# Shaping a minibinder for GTP cyclohydrolase 1

GTP cyclohydrolase 1 catalyses the first step from GTP towards pterin cofactors. The site considered here combines helices, loops and strands, with hydrophobic side chains bordered by charged ones.

Target sequence: MKQEKTVSATLVNNPALTGRGTCCDDDECLNDPAQLPAEIMESMSESVYTLLEGVGEDPEREGLLKTPERVARSLAFLTRGYRQDPEEMLKKAVFTESYDEMVLVKDIDIFSMCEHHMLPFFGKAHVAYIPDGKIVGLSKLARVVEVFARRLQVQERLTQQIRDAIQDVLHPKGVGVVIEAKHMCMVMRGVEKLNSVTTTSAMSGEFISSESTRGEFLRLIRP

Starting binder, with 64 residues and three helices: GSFDEDLEEMEDEIDDIFERSKDAEDAFEEAERVAREFFKKYNDPDLFFLFLIYIMAMAAGFRR

Backbone model:
Amino acid sequence: MKQEKTVSATLVNNPALTGRGTCCDDDECLNDPAQLPAEIMESMSESVYTLLEGVGEDPEREGLLKTPERVARSLAFLTRGYRQDPEEMLKKAVFTESYDEMVLVKDIDIFSMCEHHMLPFFGKAHVAYIPDGKIVGLSKLARVVEVFARRLQVQERLTQQIRDAIQDVLHPKGVGVVIEAKHMCMVMRGVEKLNSVTTTSAMSGEFISSESTRGEFLRLIRP
Amino acid sequence: GSFDEDLEEMEDEIDDIFERSKDAEDAFEEAERVAREFFKKYNDPDLFFLFLIYIMAMAAGFRR
Repeated sequence: MKQEKTVSATLVNNPALTGRGTCCDDDECLNDPAQLPAEIMESMSESVYTLLEGVGEDPEREGLLKTPERVARSLAFLTRGYRQDPEEMLKKAVFTESYDEMVLVKDIDIFSMCEHHMLPFFGKAHVAYIPDGKIVGLSKLARVVEVFARRLQVQERLTQQIRDAIQDVLHPKGVGVVIEAKHMCMVMRGVEKLNSVTTTSAMSGEFISSESTRGEFLRLIRP
Repeated sequence: GSFDEDLEEMEDEIDDIFERSKDAEDAFEEAERVAREFFKKYNDPDLFFLFLIYIMAMAAGFRR
């Protein structure tokens, strides 16, 4: 039995633990469209219970009593991106503006799941574009990255989807996206330390055609 | 200790990591090592896999 303790505001407000997402960027947060129905959540919890039985565990023992709900809730949170429309999110935050220099948001945290093993990969995304009459609220770039990351993914596809969403909504002079991530599948296969970083990039427009633009972007995202 | 007592201690340590950390990636890496060593001690890679999902969700939802 777990002893009651004082829990920090950071932990009690974590949306992965409370069942409330970070979806409250618009008026629909009260009826969070990314939240799964209760019957689906129960079905997912029952599936985890079955997995525990299948691997030879007793899901009724004290240490495992909370595990089915905990894992189901975590999976629902990590896959909320399937129930969100990142291009609609961008469109709602677009401004007309003549600014035409590079806009960069770097060091965006990503936590995603590899679709091949359902194992985590995590790290940073760096996103830049050069506007051509339209800009977007900076928080929405990070939000779009999260929407694509909170799906079963392949790092290469995740990188391309972010580039394409920005290109298709803003029609900028160019887009640059770089993802640097560590993959847990290397650790689970007997590698004891997570040292390897996989880097992927996706670019369009001036980020392809202008070596100086690409060079500036790559220099700016260095630690 | 028993498995359940050690599990509770490991969970408390992970809670403390997220309470004191300023960086979600660092918190996840530290929590992952704590969990991996616990489940390696008990030779339970299937439970470790399920617990990884949980600590990753904590990291993904962790905001300062």

Every structure and binding change described here is a computer prediction, not an observation. Each mutant is compared with its parent, the best design so far, and its mutations carry forward only if it improves on that parent.

## Helix 1 and the contacts of helices 2 and 3

Problem: Will the modelled target be bound less tightly after F3N and E8D?

Solution: No, about equally tightly in the prediction, so the parent stays. In binder helix 1, Asn3 gives up the phenylalanine's contact with target Arg61, while position 8 has no lasting partner either way. That aromatic contact seems dispensable.

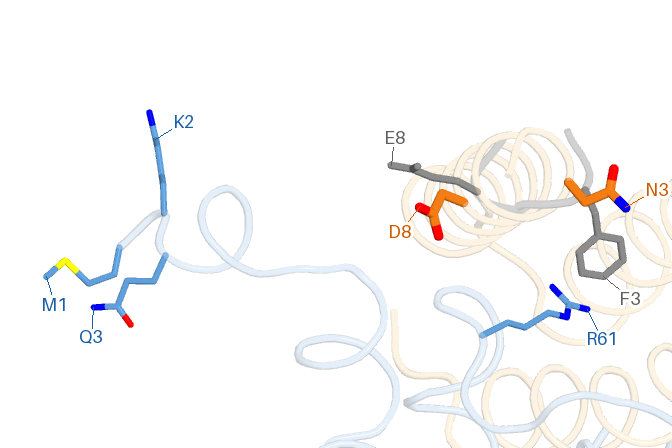
F3N and E8D near target Lys2 and Arg61, with old side chains gray, new ones orange and target residues blue. These views use one predicted model apiece and draw its polar contacts as dashes; only those that persist from model to model count as bonds in the text.

Problem: Does predicted binding survive E29D and A60F intact?

Solution: No, it weakens sharply, and the model cannot place the binder reliably. In the parent, Glu29 forms a salt bridge with target Lys182, and Ala60 nestles against target Phe77 and Phe111. The shorter acid may fall short, or the ring may not fit.

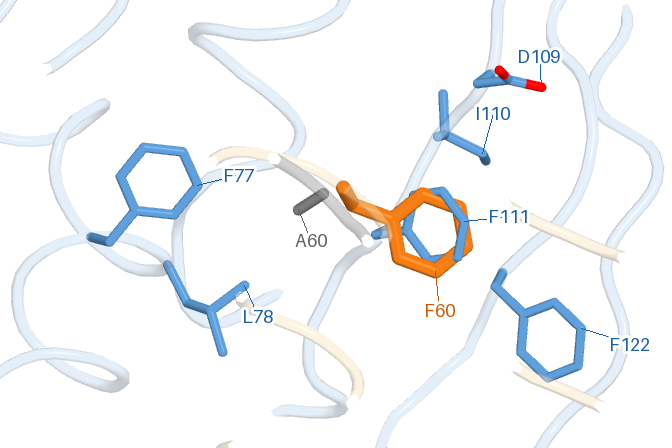
A60F overlaid on the parent's pose, near target Phe77 and Phe111.

Problem: If F49H and G61A go into the binder, is the computed complex more or less stable?

Solution: Less stable, by prediction. Binder Phe49 rests on target Met118 and Leu119; histidine keeps the latter contact but trades the former for a backbone hydrogen bond. Binder Ala61 meets target Phe77, which glycine only grazed. Lost hydrophobic packing is plausible, though either mutation could be responsible.

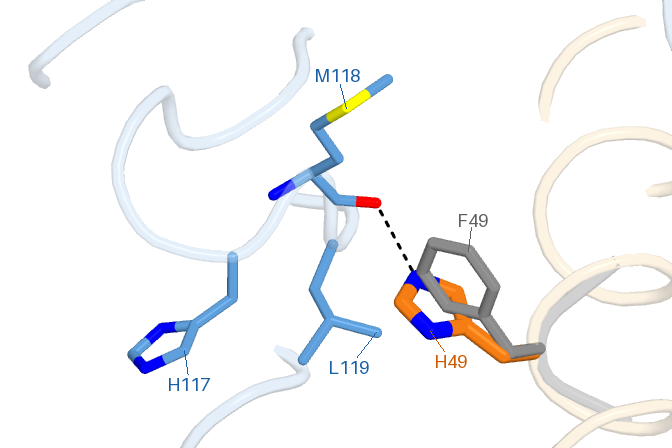
F49H beside target Met118 and Leu119.

Problem: Will the modelled target be held less tightly after E32R and R63F?

Solution: Yes, far less tightly, with no dependable predicted arrangement. The parent's Glu32 lies against target Met184, and its Arg63 pairs with target Glu146. Either reversing the first charge or removing the second could hurt.

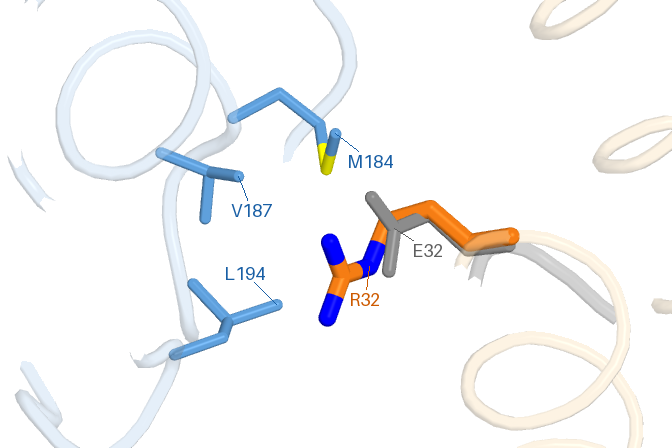
E32R near target Met184 and Val187.

Problem: Does computed binding survive I53F and A59Y intact?

Solution: No, it falls steeply, leaving the modelled placement uncertain. In the parent's helix 3, Ile53 sits among target Val71, Ser74 and Leu75, and Ala59 meets target Phe111. Aromatic rings may overfill either space.

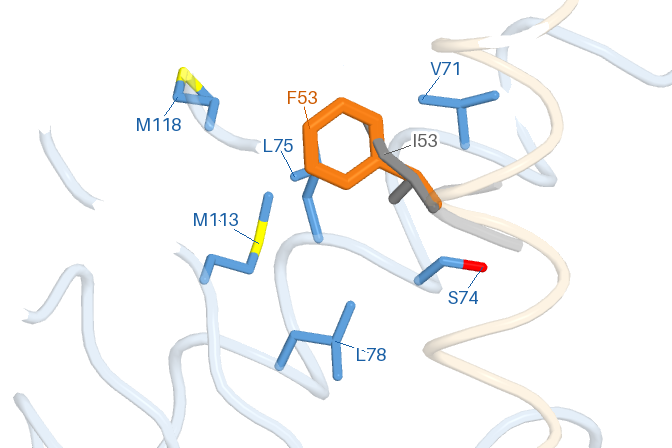
I53F overlaid on the parent's pose, near target Val71, Ser74 and Leu75.

Problem: With F28W in the binder, is the predicted complex more or less stable?

Solution: Less stable, the model says. On binder helix 2, tryptophan retains target Phe111, Pro120 and Phe122 and adds Met184, but helix 1 loses contacts with target Lys5, Ser8 and Leu11. The larger ring may shift the whole binder.

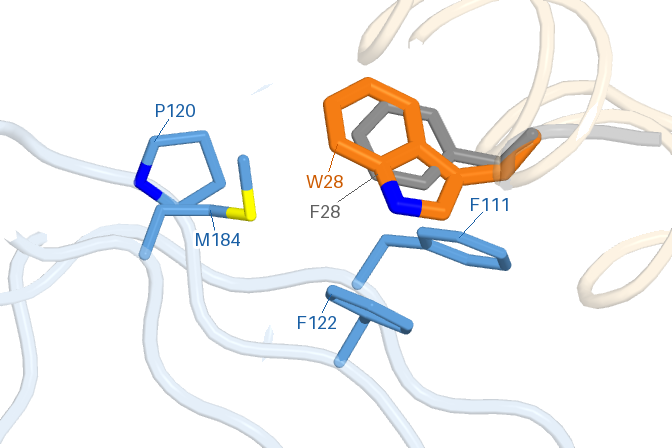
F28W against target Phe111, Pro120, Phe122 and Met184.

Problem: Should we expect the target to be bound less tightly after A59M?

Solution: Yes, far less tightly, and no convincing complex is predicted. Binder Ala59 touches target Phe111 with only a methyl for a side chain. A cramped space would explain both this result and the earlier mutant containing A59Y.

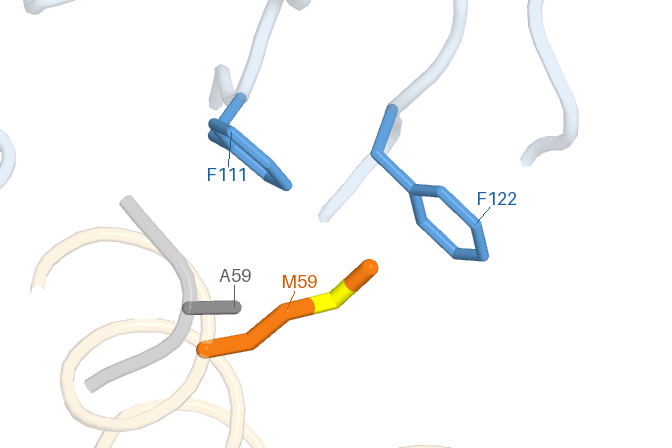
A59M beside target Phe111 and Phe122.

Problem: Does predicted binding come through L52F intact?

Solution: No, it weakens greatly, and the computed docking becomes unreliable. The parent's Leu52, on helix 3, leans on target Met184. Phenylalanine is also hydrophobic, so its size or flat shape is the likelier trouble.

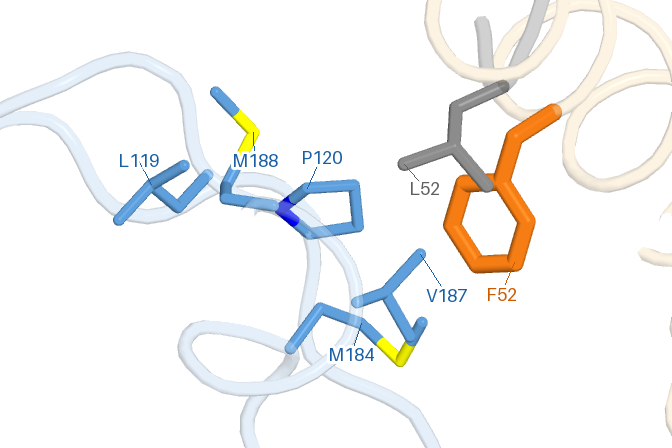
L52F near target Pro120, Met184 and Met188.

Problem: If M58Y goes in, is the modelled complex more or less stable?

Solution: It is predicted to be less stable. Binder Met58 touches target Leu17 and makes a backbone hydrogen bond to target Asn14; tyrosine keeps neither. Contacts elsewhere both form and break. A flexible chain may suit this spot better than a ring.

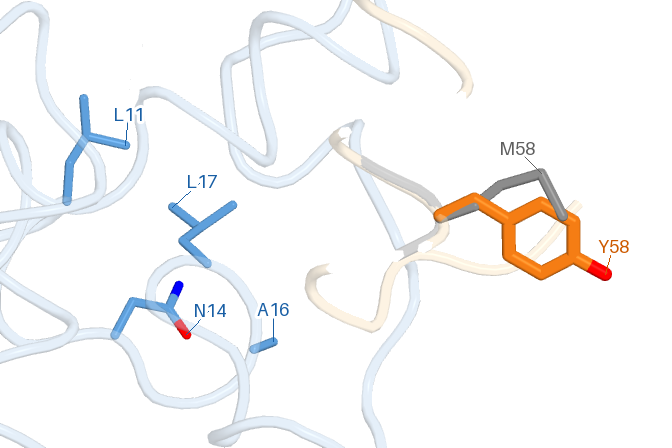
M58Y near target Asn14 and Leu17.

## The helix 1 flank and the middle of helix 3

Problem: Will the modelled target be bound less tightly after E8R and F18M?

Solution: Yes, the predicted grip loosens. Binder Arg8 only brushes target Glu62, where the old glutamate had no lasting partner, and Met18 loses the ring's faint contact with target Thr10 and Leu11. Other helix 1 contacts go too, suggesting that this helix shifts.

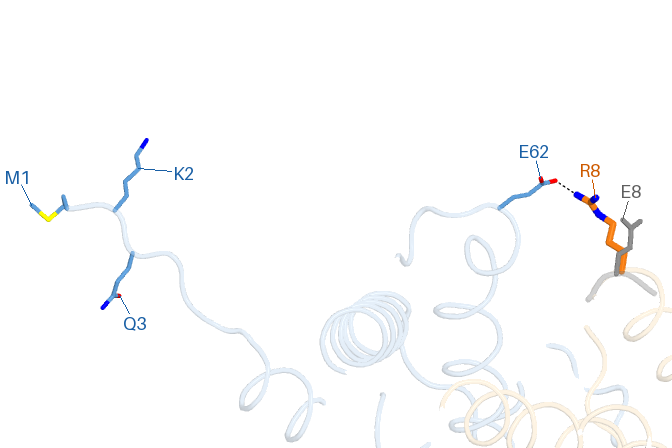
E8R near target Lys2 and Glu62.

Problem: Does computed binding survive M56L intact?

Solution: Yes, and it is predicted to improve, making this mutant the parent. Binder Leu56 keeps methionine's contacts with target Leu78, Phe111, Met113 and Pro120, dropping Ser112, while salt bridges to target Lys5 and Lys124 disappear. The contacts alone do not explain the gain; perhaps the less flexible leucine settles more easily into this hydrophobic pocket.

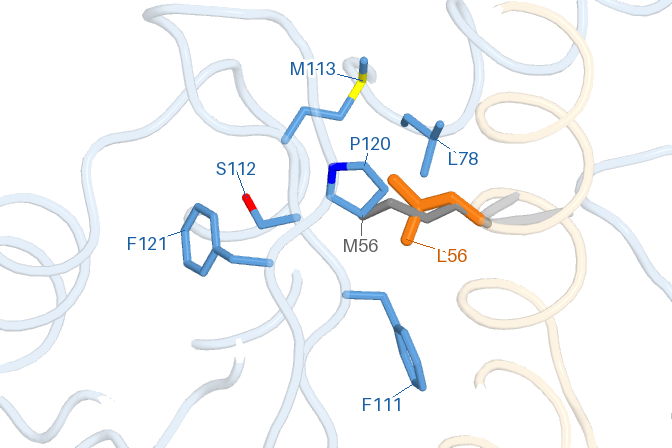
M56L among target Leu78, Phe111, Met113 and Pro120.

Problem: With L50V and Y54L, is the predicted complex more or less stable?

Solution: Much less stable in the model. Binder Leu50 presses on target Leu52 and Val71, which the shorter valine scarcely reaches. At binder position 54, leucine keeps target Arg70 but exchanges Leu17 for Val71. Looser packing at position 50 may matter, but its effect is not isolated.

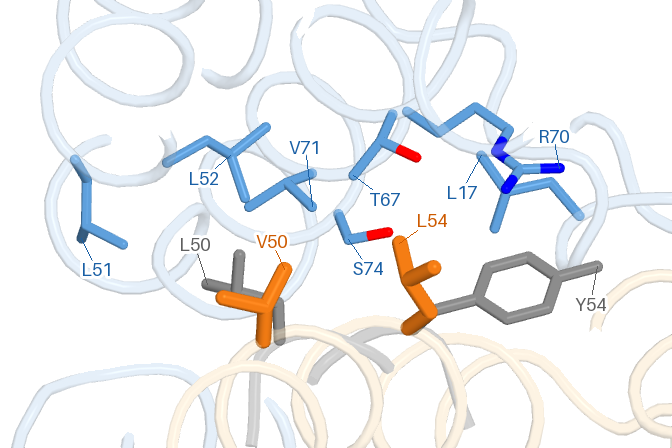
Y54L and L50V near target Leu52, Arg70 and Val71.

Problem: Should we expect the target to be held less tightly after F51K and Y54E?

Solution: No, more tightly by prediction, and both mutations join M56L in the parent. Binder Tyr54 lay against target Leu17 and Arg70; glutamate lies against Arg70 and Val71 and forms a salt bridge with that arginine. Binder Lys51 replaces a glancing contact with a positive charge near the same arginine. The bridge may outweigh this repulsion, though neither mutation is tested alone.

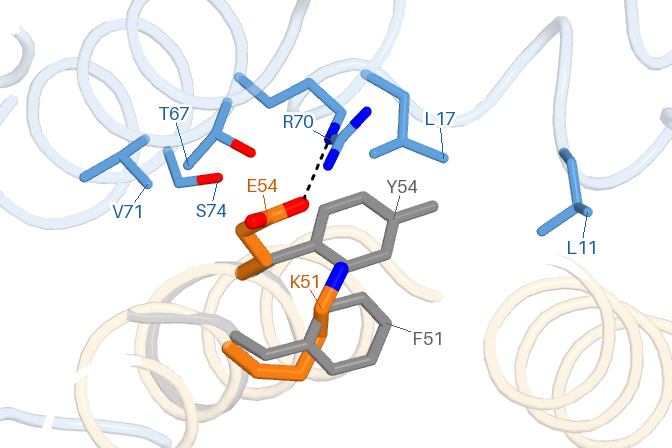
Y54E and F51K beside target Arg70 and Val71.

Problem: Does predicted binding survive E54M and G61A intact?

Solution: No, it drops sharply, with no trustworthy modelled complex. Methionine cannot keep binder Glu54's salt bridge to target Arg70, and alanine adds bulk where binder Gly61 skims target Asn14, Pro15 and Phe77. Both mutants containing G61A fare worse, so the lost charge may not be the only cause.

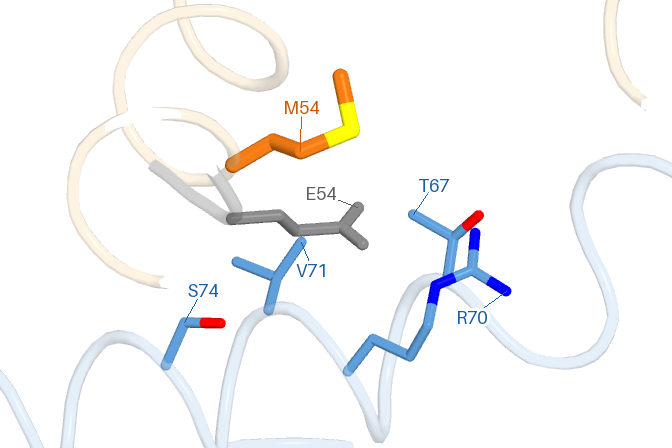
E54M overlaid on the parent's pose, near target Arg70 and Val71.

## The target's strands and the edges of the interface

Problem: If F28Y goes into the binder, is the computed complex more or less stable?

Solution: Less stable, by prediction. Binder Tyr28 keeps target Phe111, Phe122 and Met184 but loses Pro120, and helix 1 loses contacts with target Ser8 and Leu11. As with tryptophan, a side chain larger than phenylalanine seems to disturb the fit.

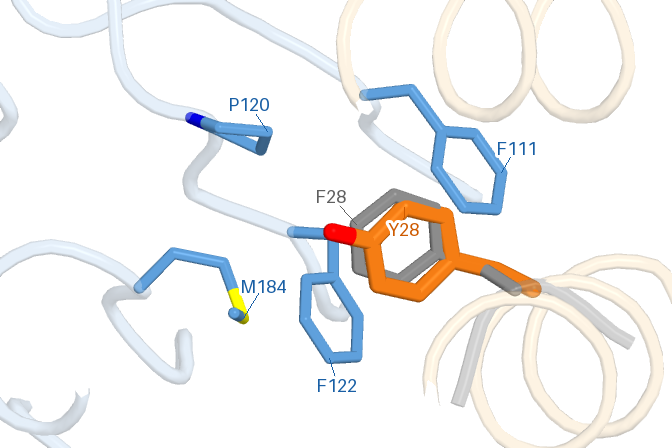
F28Y near target Phe111, Pro120, Phe122 and Met184.

Problem: Will the modelled target be bound less tightly after D4E and E19Y?

Solution: Yes, far less tightly, and the predicted position is doubtful. The parent's Asp4 pairs with target Arg61 and hydrogen-bonds to the backbone of target Gly63, while its Glu19 touches target Ser8. A longer acid could spoil that geometry, or tyrosine could crowd the other end of helix 1.

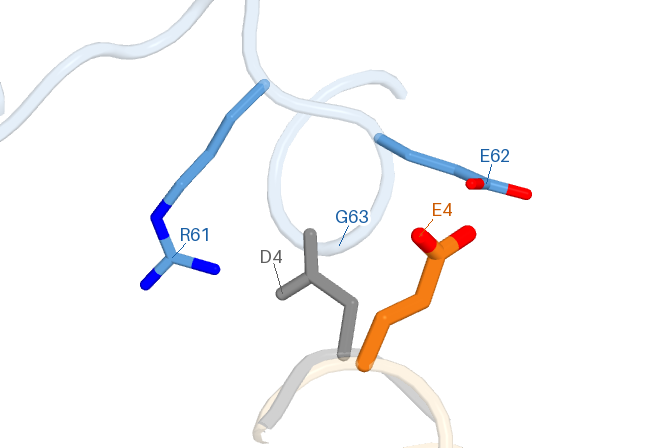
D4E overlaid on the parent's pose, near target Arg61 and Gly63.

Problem: Does computed binding come through E8Y and A60M intact?

Solution: No, it weakens greatly, and the model finds no reliable fit. The parent's Glu8 merely grazes target Lys2, whereas its Ala60 sits against target Phe77 and Phe111 and makes a backbone hydrogen bond to target Arg150. Crowding at position 60 would also fit the A60F result, although both mutants carry a second mutation.

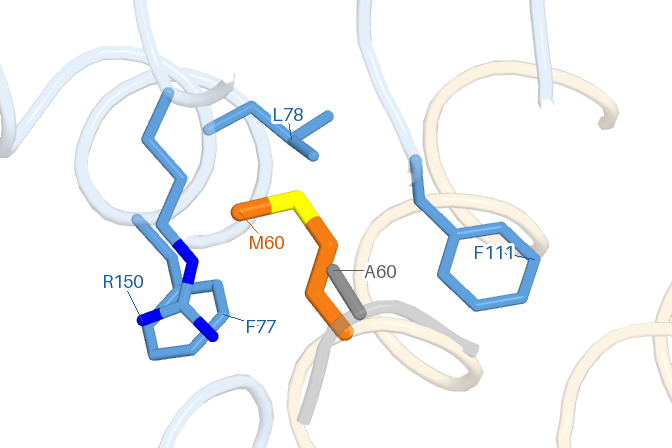
A60M overlaid on the parent's pose, near target Phe77, Phe111 and Arg150.

Problem: With A24P and E25I, is the modelled complex more or less stable?

Solution: More stable in the prediction, so this mutant becomes the parent. Binder Pro24 keeps alanine's contact with target Phe111. Binder Glu25 touched target Phe122 and paired with Lys124, but sat near the target's negative Asp109; isoleucine spreads across target Phe111, Phe122, Gly123 and Lys124. Broader packing and less repulsion may help, and proline may steady the start of helix 2.

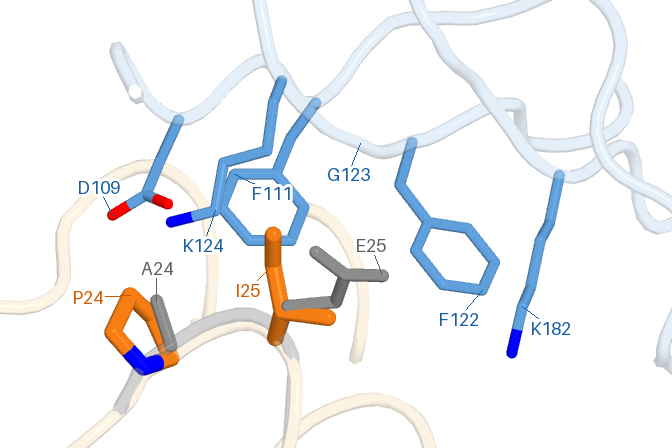
E25I and A24P near target Asp109, Phe111, Phe122 and Lys124.

## The whole interface

The best design carries A24P, E25I, F51K, Y54E and M56L, and is predicted to bind far better than the starting binder.

Final sequence: GSFDEDLEEMEDEIDDIFERSKDPIDAFEEAERVAREFFKKYNDPDLFFLKLIEILAMAAGFRR

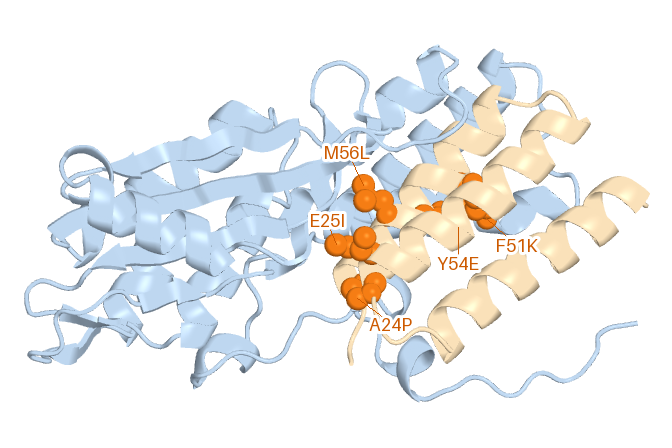
The final complex, with the target pale blue, the binder pale orange and side chains that differ from the start as orange spheres.

The predictions favor a closely fitted hydrophobic centre. Binder Phe28 and Leu56 cover the patch around target Phe111 and Pro120, with binder Pro24 and Ile25, introduced together, alongside. On helix 3, the favored design keeps Leu52 and flexible Met58, plus Phe49, Leu50 and Ile53, which are tested only in paired mutations.

Around that centre, the predictions favor acids facing the target's positive residues: binder Asp4 with target Arg61, binder Glu29 with target Lys182, and binder Glu54, introduced with Lys51, with target Arg70. None of these bridges is tested in isolation.

Above all, they argue against extra bulk where the fit is already close: larger rings at binder position 28, aromatics at 52 or 58, and large replacements for Ala59 and probably Ala60, both of which face target Phe111.